Target, a rhodanese-related sulfurtransferase from Rhodobacterales: MLNFMMGRQATASRMSPQEAVTKSKNGEVIVVDVRDHNELMMTGKAEGAVHIPLSVLQMQVNPSSPDFHPALDTSKPIAVYCASGARSSMAAQVFQQHGFDEVHNIGGLGHWQMAGGNIERA

Starting binder, a nanobody: QVQLVESGGGLVQAGGSLRLSCAASGNIASVYRVGWYRQTPGSQRELVATIGNKNGRYAGNTNYVDSVKGRFTISGDNAKNTVYLQMSSLKPEDTAVYYCNLSEWDRDTNRIYNYWGQGTQVTVSS

This is the structural model for those sequences.
Amino acid sequence: MLNFMMGRQATASRMSPQEAVTKSKNGEVIVVDVRDHNELMMTGKAEGAVHIPLSVLQMQVNPSSPDFHPALDTSKPIAVYCASGARSSMAAQVFQQHGFDEVHNIGGLGHWQMAGGNIERA
Amino acid sequence: QVQLVESGGGLVQAGGSLRLSCAASGNIASVYRVGWYRQTPGSQRELVATIGNKNGRYAGNTNYVDSVKGRFTISGDNAKNTVYLQMSSLKPEDTAVYYCNLSEWDRDTNRIYNYWGQGTQVTVSS
Repeated sequence: MLNFMMGRQATASRMSPQEAVTKSKNGEVIVVDVRDHNELMMTGKAEGAVHIPLSVLQMQVNPSSPDFHPALDTSKPIAVYCASGARSSMAAQVFQQHGFDEVHNIGGLGHWQMAGGNIERA
Repeated sequence: QVQLVESGGGLVQAGGSLRLSCAASGNIASVYRVGWYRQTPGSQRELVATIGNKNGRYAGNTNYVDSVKGRFTISGDNAKNTVYLQMSSLKPEDTAVYYCNLSEWDRDTNRIYNYWGQGTQVTVSS
């Protein structure tokens, strides 16, 4: 177990929003929006992002659960965002508890937009 | 709305084989995954195997719990909308009720719905 984790340089949150935008287009990272539904209705979400509110994240990130979200893949890096970064820090910990080895907090939707990321309707 | 019918269970000697079938009917347009789970009395239902469903086709991504890798194979028959679990080299610890599960993702509401069959008993005698 420790051997498995030590081999990966367990440094969290190194991916910039710019990197996330580029890698998302290439299918190399899964971007996750952990805000509430109403926030998405007001702003939209990052193009291609998976929406999993923090309140249900525990249920939907367990790969052995029938509730495992269909857009998640434990073999890919995760980039999470919320409004400003606080909820996405908590979300990153939840992902790591369920076998996602590379999880990055990229802040808020605004950081995604400033990095040139597109917005889509929720 | 979706109905699942399992079949193929029964009593078998250790080392033997069985094939379970899960036939799905009803509105399955948003199905993304079909799986087999098993449960013994007093335990939680555990994953056995899954197969991905894209555009109405059972194809591609299969996943297995470690204890059945190399012994069980999940596959699909798209014409019959049926998923199979071929079980070989059966062991007494494989004894359980096996449930077919179908997972549906409604992209408009972002809701995940799970449908379960009634279960089929598999008993492996030593």

The site centers on the target's P63 to D73 loop, with H51 on a strand and Q60 on a helix nearby. The starting binder meets it through CDR1, CDR3 and framework residues. Numbering is sequential along each chain rather than by an antibody scheme. All structures and binding effects here are computed, not measured.

## Trial 1: positions 110 and 112

The binder's CDR3 takes N to G at position 110 and I to V at position 112. N110 hydrogen-bonds to the target's H69 and H51 backbone, while I112 rests against its Q60, D67, H69 and P70. Here the pair sharply lowers predicted binding. No reliable bound structure emerges, perhaps because both side chains shrink.

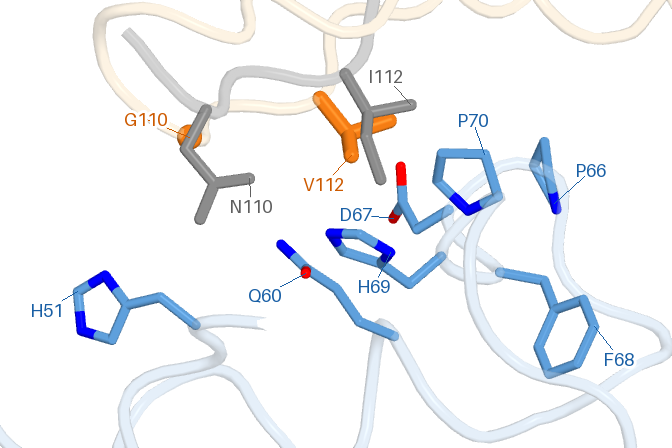
N110G and I112V near target H51, H69 and P70, with old side chains gray, new ones orange and target residues blue. Dashes in these pictures mark polar contacts in a single prediction; the text follows the consensus of the predictions, so the two can differ.

## Trial 2: positions 32 and 33

CDR1 takes Y to T at position 32 and R to H at position 33. Y32 bonds to the target's F68 backbone and touches P70; R33 bonds to its P66 backbone. Of the two designs, the current lead is predicted to bind far better. The variant's placement is uncertain; shorter side chains may not reach that backbone.

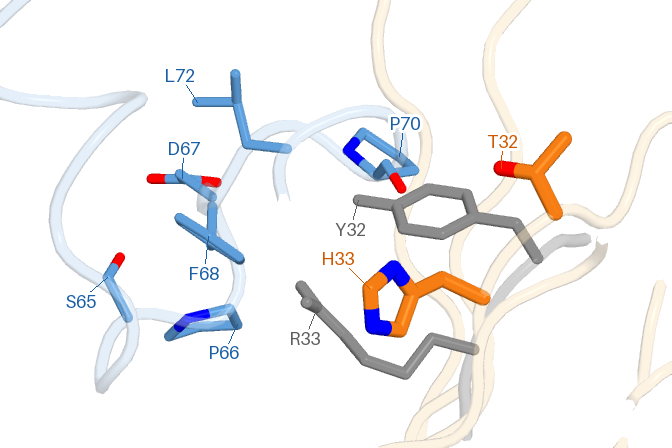
Y32T and R33H near target P66, F68 and P70.

## Trial 3: position 52

The substitution is G to Q at position 52, a CDR2 site without stable target contact. In this model, it appears to improve binding, and the variant becomes the current lead. Q52 makes no lasting contact either, so contacts do not explain the gain.

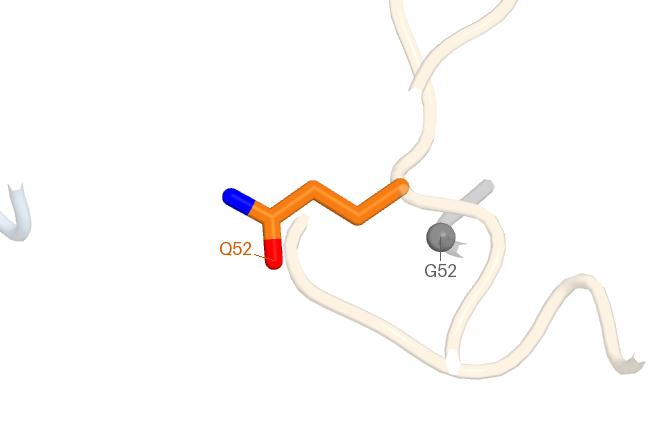
G52Q, with no target residue close enough to draw.

## Trial 4: positions 53 and 114

This trial combines N to I at position 53 with N to W at position 114. N53, in CDR2, has no regular target partner. N114, in CDR3, lies against the target's P66 and hydrogen-bonds to its backbone and to D67. Predicted affinity turns out far lower. The complex cannot be modelled reliably, and neither substitution can be singled out.

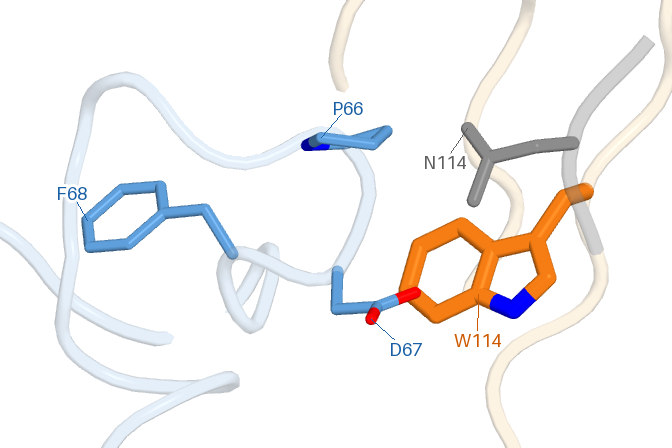
N114W near target P66, D67 and F68.

## Trial 5: positions 105 and 114

CDR3 takes W to L at position 105 and N to H at position 114. W105 covers the target's H69 and P70, and N114 bonds to its P66 and D67. When both enter the binder, predicted affinity falls steeply. No convincing complex forms, possibly because leucine cannot replace tryptophan's broad face, though H114 may contribute.

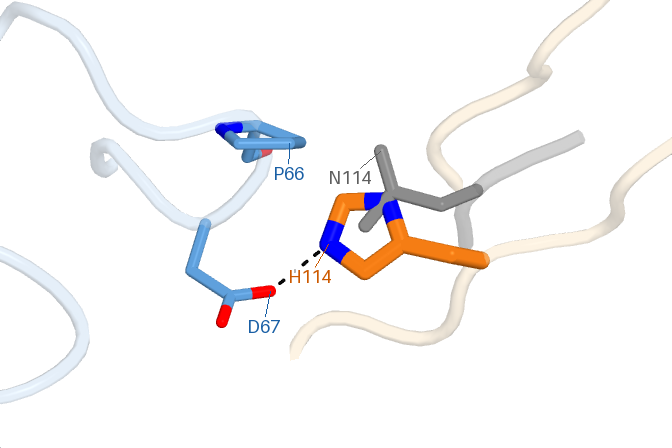
N114H near target P66 and D67.

## Trial 6: positions 58 and 114

Y to V at position 58 accompanies N to W at position 114. Y58, in CDR2, lacks steady contact, while N114 engages the target's P66 and D67. Here the pair raises predicted binding, and both substitutions join the current lead.

W114 retains the bond to the target's P66 backbone and leans on D67; V58 finds no partner. The binder also shifts. Its V31 now meets the target's P70 and A71, and R33 meets F68. Y32 gives up its hold on the target's F68 and P70, and R33 its bond to P66. Tryptophan can therefore fit at 114, suggesting that trial 4 suffered from I53 or lacked help from V58.

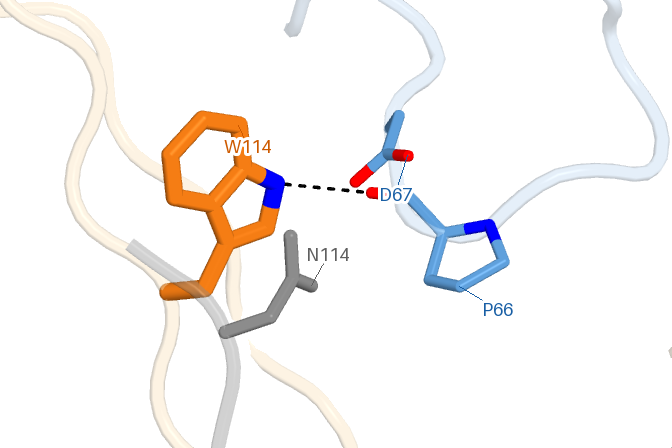
N114W beside target P66 and D67.

## Trial 7: positions 31 and 103

The substitutions are V to I at position 31 and S to L at position 103. V31 sits against the target's P70 and A71, while S103, in CDR3, grazes its P66, F68 and P70. The current lead is by far the better predicted binder of the two. The variant has no dependable placement; added bulk may crowd the target loop.

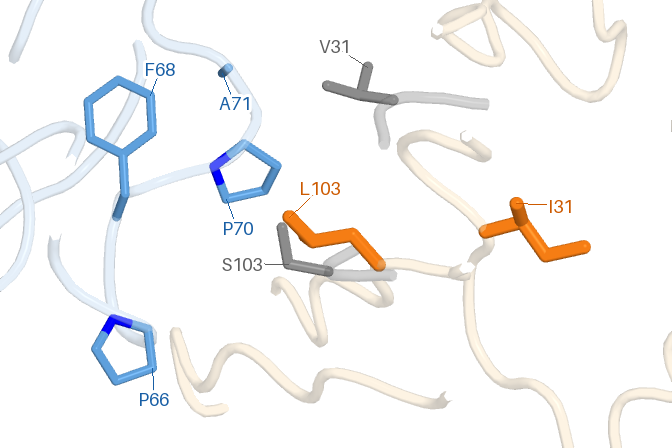
V31I and S103L near target P66, F68, P70 and A71.

## Trial 8: positions 110 and 114

CDR3 takes N to L at position 110 and W to G at position 114. N110 now hydrogen-bonds to both backbone and side chain of the target's H51, and W114 engages its P66 and D67. In this model, the pair appears to leave binding much worse. The bound arrangement is unresolved. Leucine's side chain cannot hydrogen-bond and glycine offers little surface, so either loss could matter.

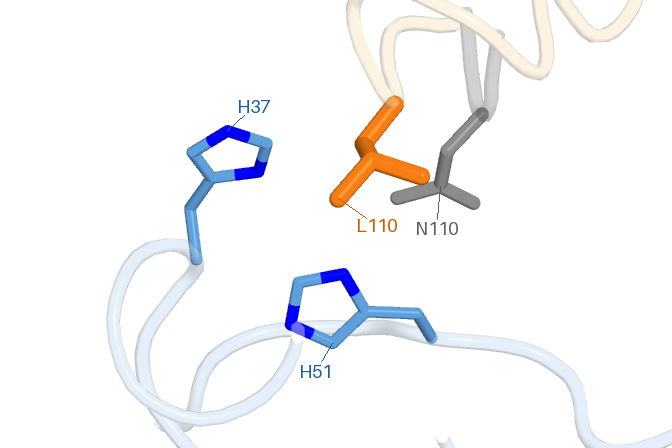
N110L near target H37 and H51, with the variant laid onto the earlier design's pose.

## Trial 9: positions 103 and 105

S to M at position 103 comes with W to F at position 105. S103 skims the target loop, while W105 spreads across the target's V50, H69, P70 and A71. Computed affinity turns out far lower. No trustworthy complex results. Methionine may be too large, or phenylalanine too small, for its place.

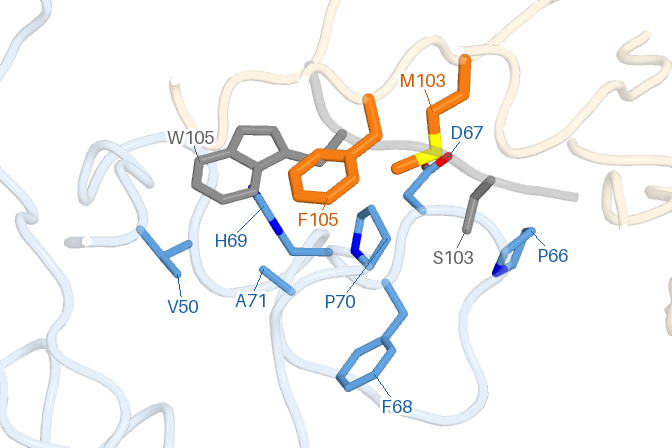
S103M and W105F near target V50, H69, P70 and A71.

## Trial 10: positions 29 and 57

CDR1 takes A to F at position 29, and CDR2 takes R to K at position 57. Neither original residue consistently touches the target. With both in the binder, predicted affinity rises, and the variant becomes the current lead. The new residues make no stable contacts, but the binder's K54 gains a hydrogen bond to the target's A71 backbone. An indirect adjustment of the binder's loops is plausible.

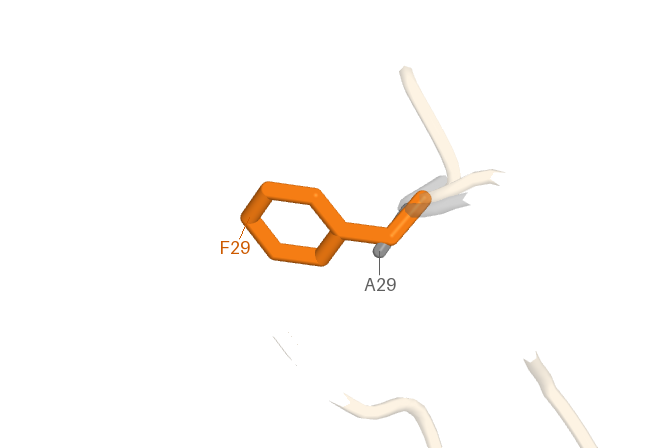
A29F, with no target residue close enough to draw.

## Trial 11: positions 31 and 52

The substitutions are V to W at position 31 and Q to W at position 52. V31 touches the target's P70 and A71, and Q52 by now hydrogen-bonds to its backbone at P70 and L72. Here the pair greatly lowers predicted binding. W31 keeps only the A71 contact, W52 merely brushes its former partners, and the binder's R33 loses a bond to the target's L72 backbone. Bulky rings probably disrupt this polar network.

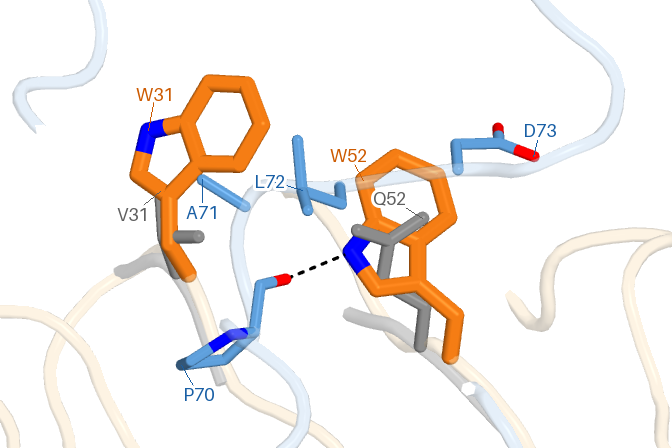
V31W and Q52W near target P70, A71 and L72.

## Trial 12: positions 33 and 104

R to Y at position 33 joins E to R at position 104. R33 bonds to the target backbone at F68, H69 and L72 and lies along F68 and P70. E104, in CDR3, only grazes the target's P70. Of the two designs, the current lead is predicted to bind much better. The variant cannot be placed with confidence. Losing arginine's hydrogen-bond donors is a plausible cause, though the charge reversal at 104 may also count.

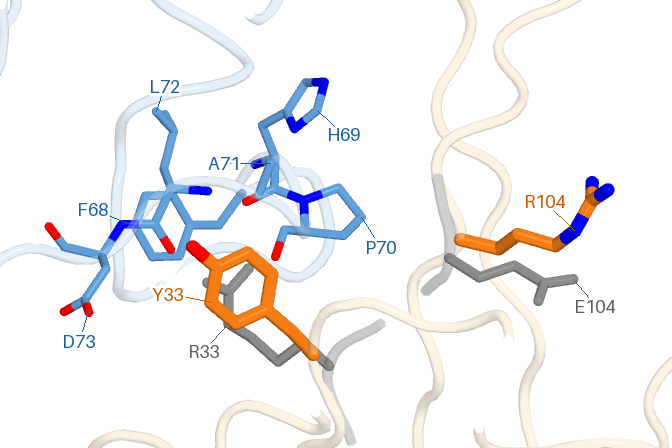
R33Y and E104R near target F68, H69, P70 and L72, with the variant laid onto the earlier design's pose.

## Trial 13: position 32

The substitution is Y to N at position 32, where tyrosine now just skims the target's P70. In this model, binding appears no better or worse, and the current lead stays. N32 makes the same faint contact, suggesting that the ring contributes little since the binder shifted.

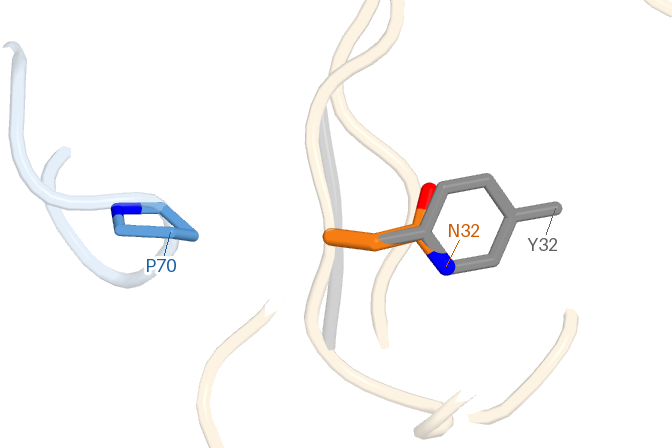
Y32N near target P70.

## Trial 14: positions 101 and 112

CDR3 takes N to T at position 101 and I to K at position 112. N101 brushes the target's P66, and I112 rests on its H69 and P70. Predicted affinity turns out far lower.

T101 loses touch, while K112 keeps isoleucine's contacts and bonds to the target's Q60. The binder's Y37 and N61 gain bonds to the target's S65 backbone and T74, respectively. However, its V31 leaves P70, and its R33 and K54 lose their backbone bonds to F68 and A71. The new bonds apparently cannot offset this loosened grip.

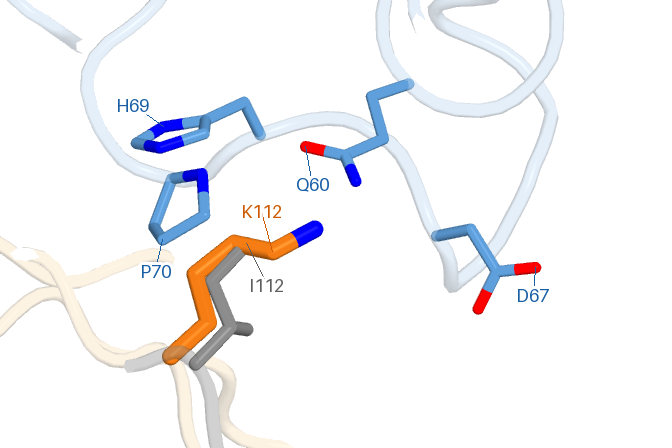
I112K near target Q60, H69 and P70.

## Trial 15: position 33

The substitution is R to W at position 33, where arginine bonds to the target's F68, H69 and L72 backbone. When tryptophan goes in, predicted affinity falls sharply. No credible complex remains. This substitution isolates R33, whose flexible reach and guanidinium group probably suit backbone carbonyls better than any ring tried here.

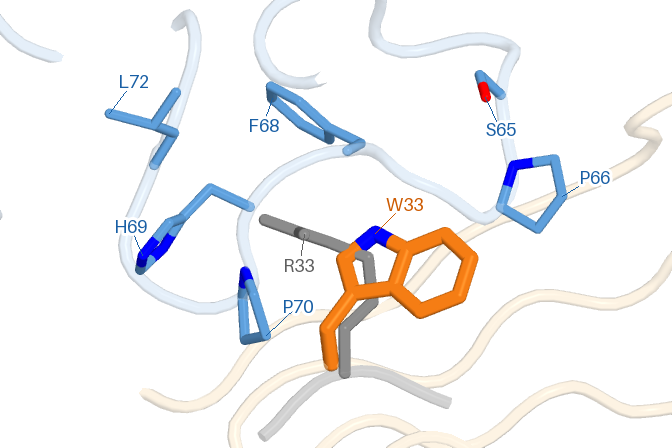
R33W near target F68, H69, P70 and L72, with the variant laid onto the earlier design's pose.

## Trial 16: position 104

The substitution is E to L at position 104, where glutamate lightly touches the target's P70. Here it lowers predicted binding. L104 touches P70 just as lightly, so contacts leave the decline unexplained.

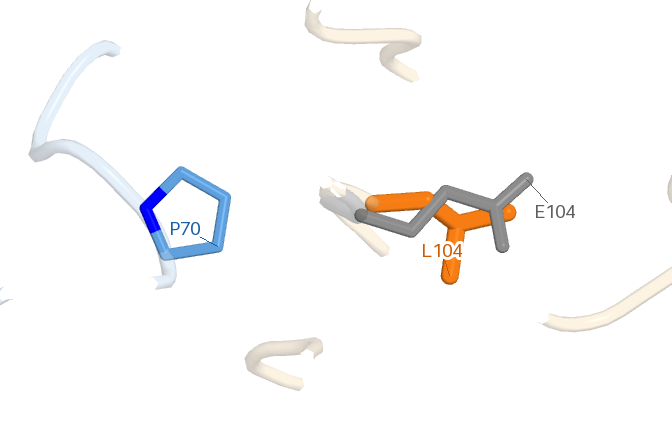
E104L near target P70.

## What the target favors

The best design overall is the lead from trial 10: QVQLVESGGGLVQAGGSLRLSCAASGNIFSVYRVGWYRQTPGSQRELVATIQNKNGKVAGNTNYVDSVKGRFTISGDNAKNTVYLQMSSLKPEDTAVYYCNLSEWDRDTNRIYWYWGQGTQVTVSS

It carries A to F at position 29, G to Q at 52, R to K at 57, Y to V at 58 and N to W at 114. Its interface is modelled with confidence, and it is predicted to bind far better than the starting binder.

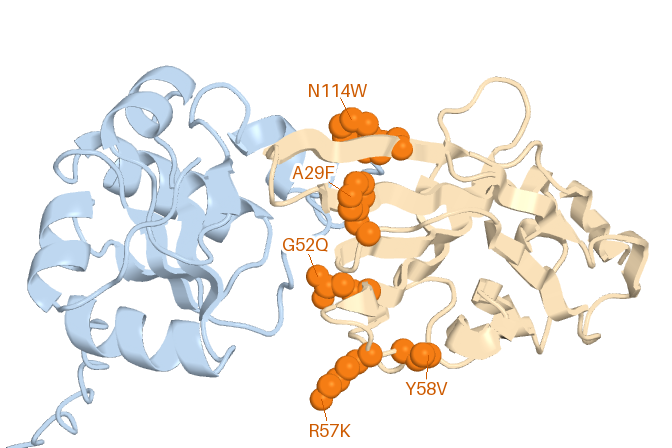
The final complex, with the target pale blue, the binder pale orange and side chains that differ from the start as orange spheres.

The predictions favor hydrogen-bond donors facing the target backbone from F68 to L72. The binder's R33 has the clearest support, joined by Q52 and K54. Nonpolar V31, W105 and I112 surround the target's P70, while Y37, W114 and W116 engage its P66. At the edges, the binder's N110 bonds to the target's H51, N61 bonds to D73 and S75, and R107 forms a salt bridge with E120.

The predictions argue against rings at binder position 33 and leucine at 104, whereas 32 tolerates asparagine. More tentatively, since these substitutions came in pairs, they disfavor larger residues at 31 and 103, tryptophan at 52, smaller residues at 105, and replacing N110 or I112.